# Fitting a minibinder to a NifU-like domain

An arginine stands out at one edge of this site, offering a positive charge, hydrogen-bond donors and a long stem to pack against. It belongs to the target, the NIF system FeS cluster assembly NifU N-terminal domain-containing protein from Candidatus Shapirobacteria.

Target sequence: MDDIYKEIILEHYQNPNHRGKIEAERNVGNANKRSSNVSLRSKVYVAGEVNMTCGDSLKIFAKIINDKIVDAKFEGGGCAISMAAVDMLLDKVIGMKLSDVKKMSGAEIEKMMGVELTPSRKKCAYLGLEVLKKL

Starting 72-residue minibinder: PPPFTRSEMELAALMIVADARRDGIRLGDLDDDELERVARRYLPYFGGFTLDNEPTAREFMPIFRRAVRERQ

In silico complex, binder last:
């Protein structure tokens, strides 16, 4: 019985850690550039997917510094499994290099979810990874 | 064959209990017919799950009733 995994999924559904947006900040003038003189370029990347058949929508905002995902948020609506899965996925990928995330497979999503899913629900669970791969 | 795994049904039941309570429904006060109406109201939001298939309804409703009891 996989009760632990169901409770983790439920927690991410009810109380997501990463729902929201990340705003791209544009500094006016040169004064603020001194506080960011570390050799890092932070950019907020946005990608999204809309599944017109089932009404799912997902948008991911990722703050990336030197190929490393340092923060990520999502907005979306639709399938509860997709929303829980993307929140769990963002917990996992923050701190990873985007190049490594793009190598992840559906099998890693299935391992993360820890419950047996039909092919239809697997597609729901994969949505977040598909969006991350478009960044 | 059922269109859902047992794990999917158990997960849907937990999510419905959570959503219904968020919406103010006191699930412990409901009889079986009322619980089925709650299930039918919320299930479409969980990956295309429905109770229109008789074998699915027979398998899901005991799972949902147990979730209501255990998460009181």
């Amino acid at each position: 019985m996989d009760d632990i995994y169901k409770e983790i999924i439920l927690e991410h559904y009810q109380n997501p850690n990463h729902r929201g947006k990340i705003e791209a900040e544009r500094n006016v003038g040169n004064a603020n550039k001194r506080s960011s003189n570390v050799s890092l370029r932070s950019k907020v990347y946005v990608a999204g997917e809309v599944n017109m058949t089932c009404g799912d929508s997902l948008k991911i905002f990722a703050k990336i510094i030197n190929d490393k995902i340092v923060d990520a948020k999502f907005e979306g609506g639709g399938c509860a499994i997709s929303m829980a899965a993307v929140d769990m996925l963002l917990d996992k990928v923050i701190g990873m290099k985007l190049s490594d995330v793009k190598k992840m497979s559906g099998a890693e999503i299935e391992k993360m979810m820890g419950v047996e899913l039909t092919p239809s629900r697997k597609k729901c669970a994969y949505l977040g990874l598909e969006v991350l791969k478009k960044l | 064959p059922p269109p859902f795994t047992r794990s999917e049904m158990e997960l849907a039941a937990l999510m419905i209990v959570a959503d219904a309570r968020r919406d103010g429904i006191r699930l412990g006060d409901l009889d079986d017919d009322e619980l089925e109406r709650v299930a039918r109201r919320y299930l479409p939001y969980f990956g295309g799950f429905t109770l229109d298939n008789e074998p699915t309804a027979r398998e899901f409703m005991p799972i949902f009733r147990r979730a209501v009891r255990e998460r009181q």

All structures and binding effects here are predicted by computation; none is measured at the bench.

The arginine is the target's R121, beside a loop running from V115 to T118. The binder's first helix stretches from that loop along the target helix bearing K6, I9, L10 and Y13, while its second helix meets target A80. Substitutions are always in the binder, and each mutant is built on and compared with the current lead, initially the starting design.

## 1. E8->Y and A18->H

Together, E8->Y and A18->H give a large predicted loss. In the first helix, binder E8 hydrogen-bonds to target T118 and pairs with R121, while binder A18 rests against target Q14. The mutant cannot be placed reliably, so its contacts are unknown. Lost charge or added bulk could be responsible.

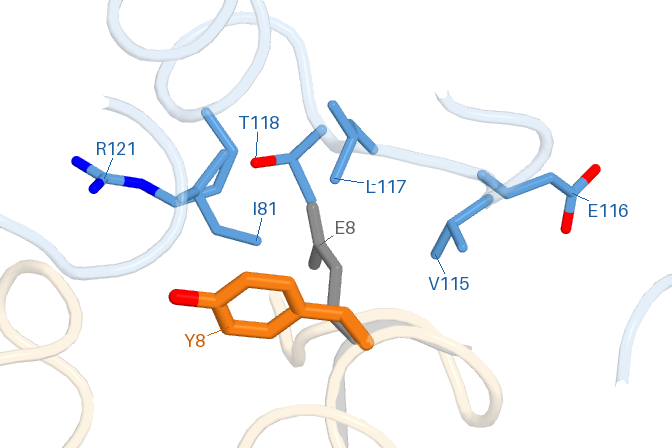
E8->Y near target L117, T118 and R121, with the old side chain gray, the new one orange and target residues blue. These views use one predicted model apiece and draw its polar contacts as dashes; a bond that most other predictions lack is treated as absent in the text.

## 2. S7->D and M15->F

With S7->D and M15->F, the mutant ranks far higher and becomes the current lead. Binder S7 hydrogen-bonds to target D2; the aspartate instead forms a salt bridge with target K6, lies against V115 and hydrogen-bonds to the E116 backbone. The phenylalanine keeps methionine's contacts with target L10, Y13 and A80 and also reaches I9 and I81. Binder E10 also loses an unfavorable approach to target D2. Both charge pairing and fuller hydrophobic packing plausibly contribute.

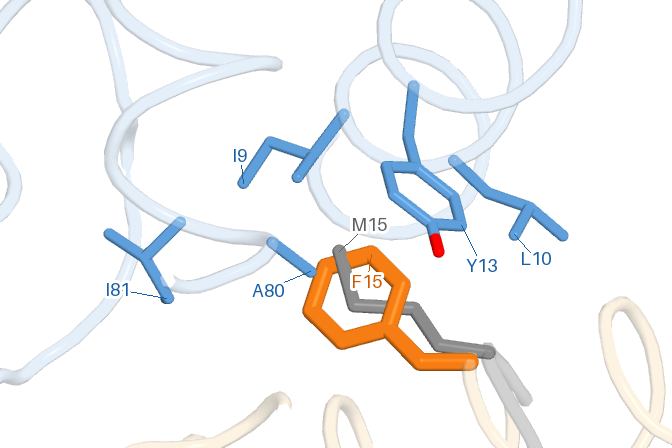
M15->F among target I9, L10, Y13, A80 and I81.

## 3. D19->F

D19->F is expected to hurt. The first-helix aspartate hydrogen-bonds to target Y13, whereas phenylalanine can only lean against it. Neighboring contacts disappear too, including binder F15 with target I81. A polar partner seems to suit this side of the tyrosine better than another ring.

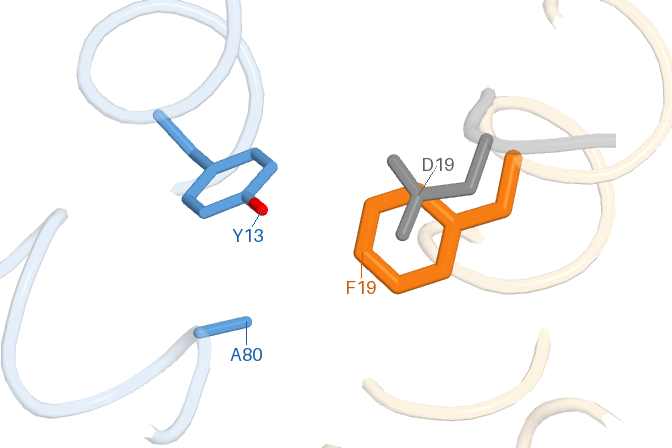
D19->F beside target Y13 and A80.

## 4. E8->D and E10->D

Shortening two first-helix acids, E8->D and E10->D, is predicted to be harmful. Binder position 8 still hydrogen-bonds to target T118 and touches L117 and R121, and position 10 keeps its salt bridge to target K6. The unchanged contacts do not explain the loss.

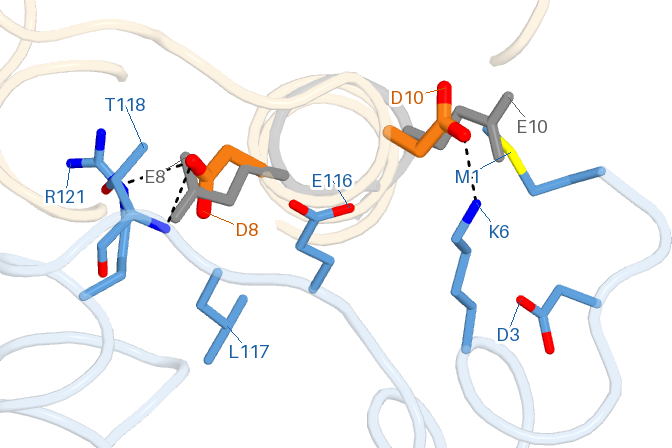
E8->D and E10->D with target K6, L117, T118 and R121.

## 5. L14->F and F15->W

The mutant carrying L14->F and F15->W ranks far lower. Binder position 14 shifts from target L10 to K6, and of the hydrophobic patch that binder F15 covers, tryptophan retains only target A80. Contacts move elsewhere along the helix too, suggesting that the larger side chains disturb its seating.

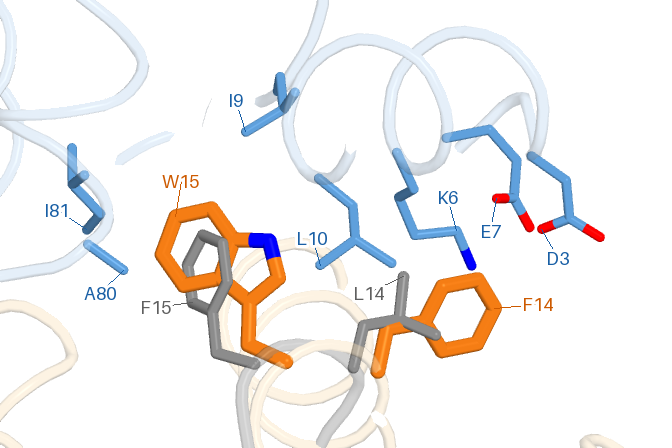
L14->F and F15->W near target K6, I9, L10, A80 and I81.

## 6. D7->G

D7->G alone produces a large predicted loss. Glycine only grazes target K6 and V115, giving up both the salt bridge and the hydrogen bond to the target's E116 backbone. Those interactions probably matter, although glycine's flexibility may also loosen the start of the helix.

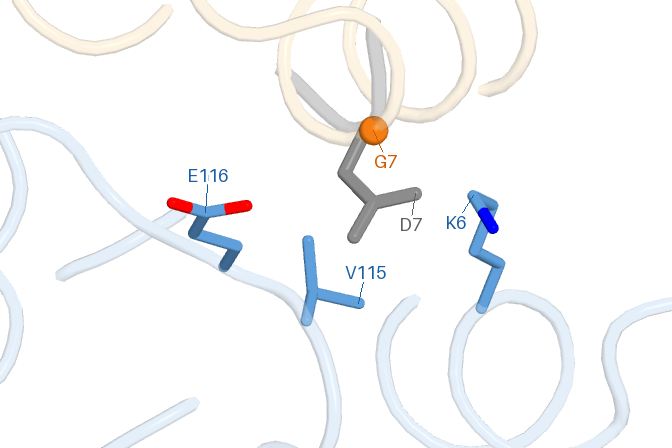
D7->G beside target K6, V115 and E116.

## 7. F4->Y and F49->I

The loop substitutions F4->Y and F49->I are predicted to be harmless but offer no gain, so the current lead stays. Tyrosine lies against target R121 just as binder F4 does. Binder F49 only brushes that arginine, and isoleucine finds no consistent partner, so little changes at the interface.

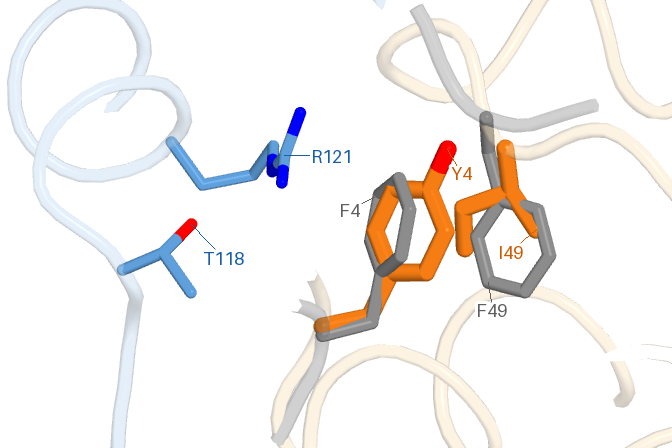
F4->Y and F49->I with target T118 and R121.

## 8. L11->Y and F15->Y

L11->Y with F15->Y is expected to hurt badly. In the current lead, binder L11 sits against target K6 and I9, one helical turn from binder F15. The mutant has no dependable modelled position. Burying hydroxyls on this largely nonpolar face could be costly, as could the extra bulk at position 11.

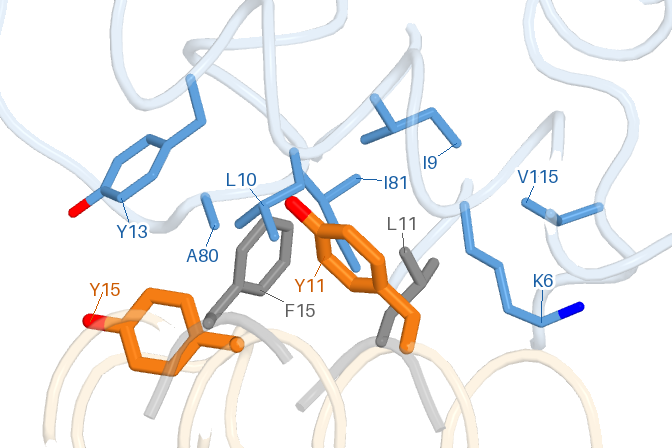
L11->Y and F15->Y near target K6, I9, L10 and Y13.

## 9. E8->D and L11->F

A large predicted loss follows E8->D and L11->F. The complex is too uncertain to show whether the old contacts survive, those of binder E8 around target T118 or of binder L11 with target K6 and I9. E8->D is compatible with a defined complex in mutant 4, so suspicion falls on the ring at position 11, though it is not tested alone.

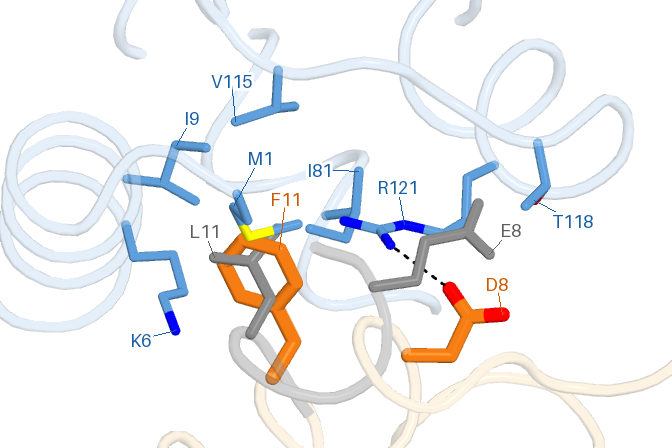
E8->D and L11->F near target K6, I9, T118 and R121.

## 10. D7->E and Y45->R

The combination of D7->E and Y45->R ranks lower. Glutamate keeps the hydrogen bond to the target's E116 backbone but loses the salt bridge to K6. In the second helix, arginine preserves tyrosine's backbone hydrogen bond with target A80. The longer acid may fit less neatly, but the arginine could share the blame.

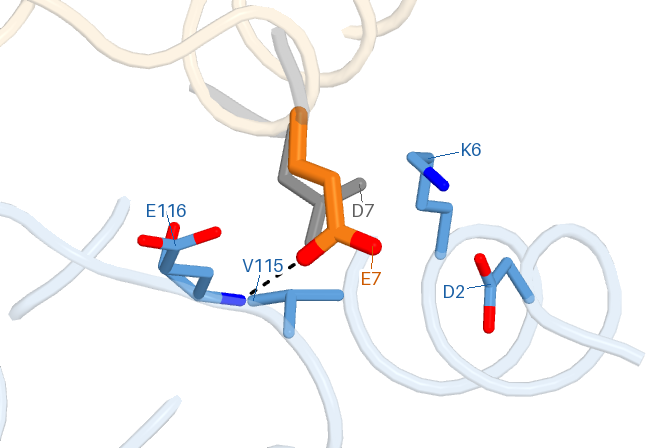
D7->E with target D2, K6, V115 and E116.

## 11. F46->V and F49->M

F46->V with F49->M is predicted to be helpful, and both enter the current lead. In the second helix, valine keeps phenylalanine's contact with target I81 and adds a backbone-to-backbone hydrogen bond to it. Methionine settles against target R121, which binder F49 hardly reaches. A closer main-chain approach and a more adaptable loop side chain could each contribute.

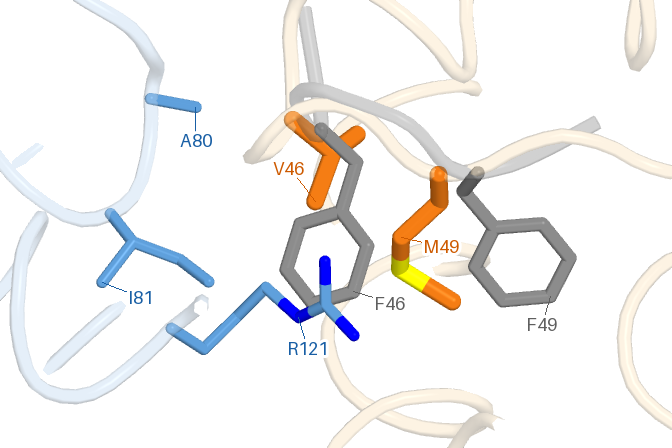
F46->V and F49->M with target A80, I81 and R121.

## 12. P3->N and V46->F

Pairing P3->N with the reversal V46->F leaves the ranking about unchanged, and the mutant is not kept. In the opening loop, asparagine gives up proline's backbone hydrogen bond to target R121 and only skims T118. Phenylalanine still touches target I81 but loses the backbone bond. The substitutions may each be neutral, or they may cancel.

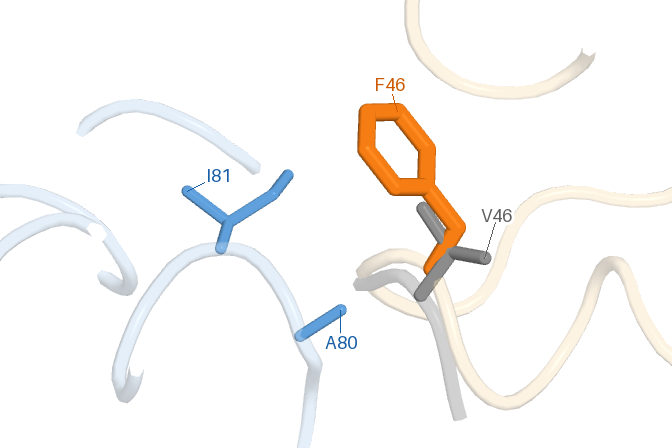
V46->F beside target A80 and I81.

## 13. V46->I

V46->I is predicted to be harmless, with no advantage, so valine stays. Isoleucine makes only glancing contact with target C79, A80 and I81, without valine's backbone hydrogen bond, and binder M49 leaves target R121. These losses do not explain the level result, and they caution against treating that bond as essential.

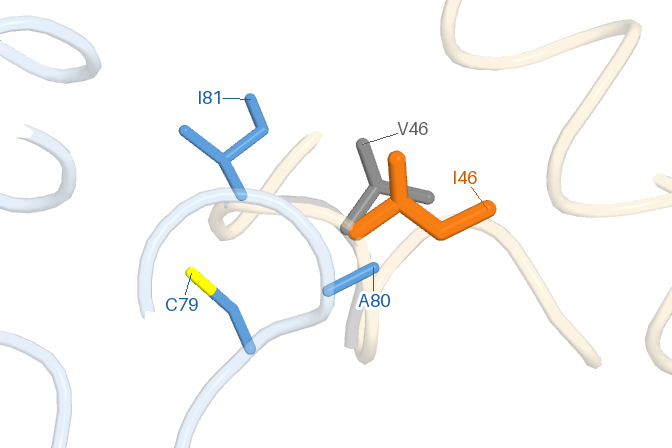
V46->I near target C79, A80 and I81.

## 14. F15->P

F15->P is predicted to be very harmful. Proline still touches target L10 and Y13 but no longer I9, A80 or I81, and binder D19 loses its hold on target Y13. Binder Y45 gains contacts around target C79, evidently without compensating. Besides removing the aromatic ring, proline lacks an amide hydrogen and probably distorts the helix.

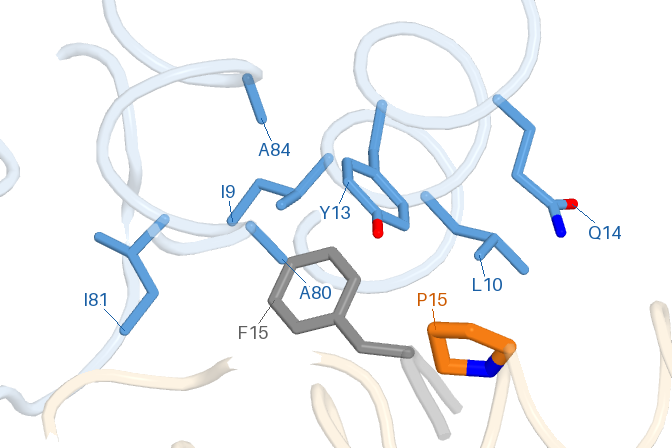
F15->P among target I9, L10, Y13, A80 and I81.

## 15. P3->N

On its own, P3->N brings a predicted gain and joins the current lead. Trading the backbone bond to target R121 for a faint touch on T118 does not explain this. Elsewhere, binder V46 gains a backbone hydrogen bond with target A80, although binder D7 nears the like-charged target D2. Mutant 12 differs only at position 46, so valine appears preferable to phenylalanine in this background.

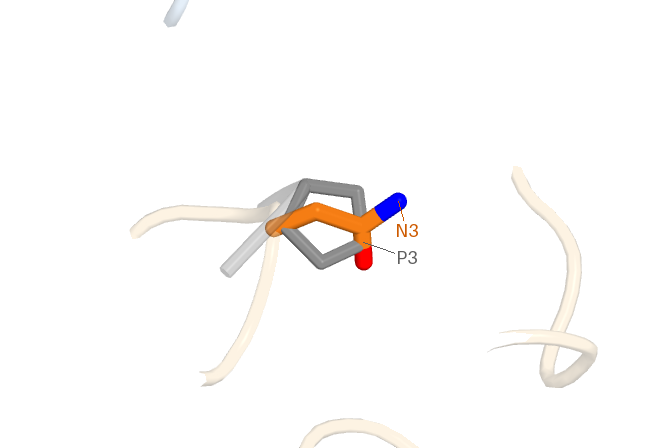
P3->N, with no target residue close enough to be drawn.

## 16. D7->N

The D7->N mutant ranks far lower. Asparagine has nearly the same shape and hydrogen-bonds to target K6, but loses the salt bridge and the bond to the target's E116 backbone. Binder E8 also loses its pairing with target R121. The negative charge seems worth more than any relief from repulsion by target D2.

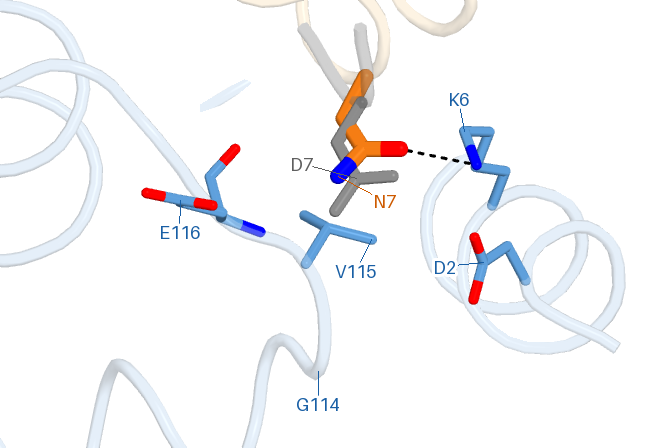
D7->N with target D2, K6, V115 and E116.

## 17. F4->K and G47->E

F4->K and G47->E together are expected to hurt. Lysine replaces a ring resting on target R121 with a like charge. The loop glutamate keeps glycine's backbone hydrogen bond to that arginine and adds a salt bridge, but binder E8 loses its own, and binder Y45 loses its bond to target A80. The new ion pair may simply displace an existing one.

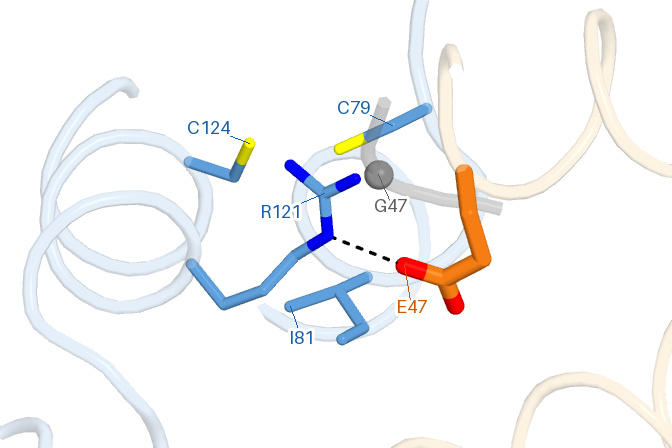
G47->E near target C79, I81, R121 and C124.

## What this target wants

The best design is mutant 15, which carries P3->N, S7->D, M15->F, F46->V and F49->M. It ranks far higher than the start, and its interface is confidently predicted.

Final sequence: PPNFTRDEMELAALFIVADARRDGIRLGDLDDDELERVARRYLPYVGGMTLDNEPTAREFMPIFRRAVRERQ

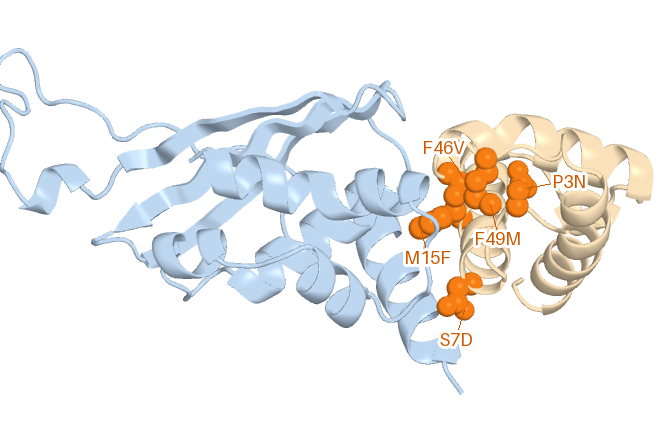
The final complex, with the target pale blue, the binder pale orange and side chains that differ from the start as orange spheres.

The predictions favor a helix with an acidic start and a closely fitted hydrophobic middle. Binder position 7 does best with aspartate, which reaches both target K6 and the E116 backbone. Glutamates at 8 and 10, facing target T118, R121 and K6, are preferred to a pair of aspartates. Leucines at 11 and 14 and phenylalanine at 15 cover the surface around target I9 and L10, while aspartate at 19 supplies a polar partner for target Y13.

Outside that helix, the predictions favor valine or isoleucine at binder position 46, near target A80 and I81, and asparagine at 3, for reasons that remain unclear. An aromatic ring at 4 and methionine at 49 sit comfortably against target R121.

The predictions argue against removing the charge at binder position 7, putting proline at 15 or placing phenylalanine at 19. On the less direct evidence of paired substitutions, they also discourage rings at 11 and 14, anything larger than phenylalanine at 15, and a positive charge beside the target's arginine.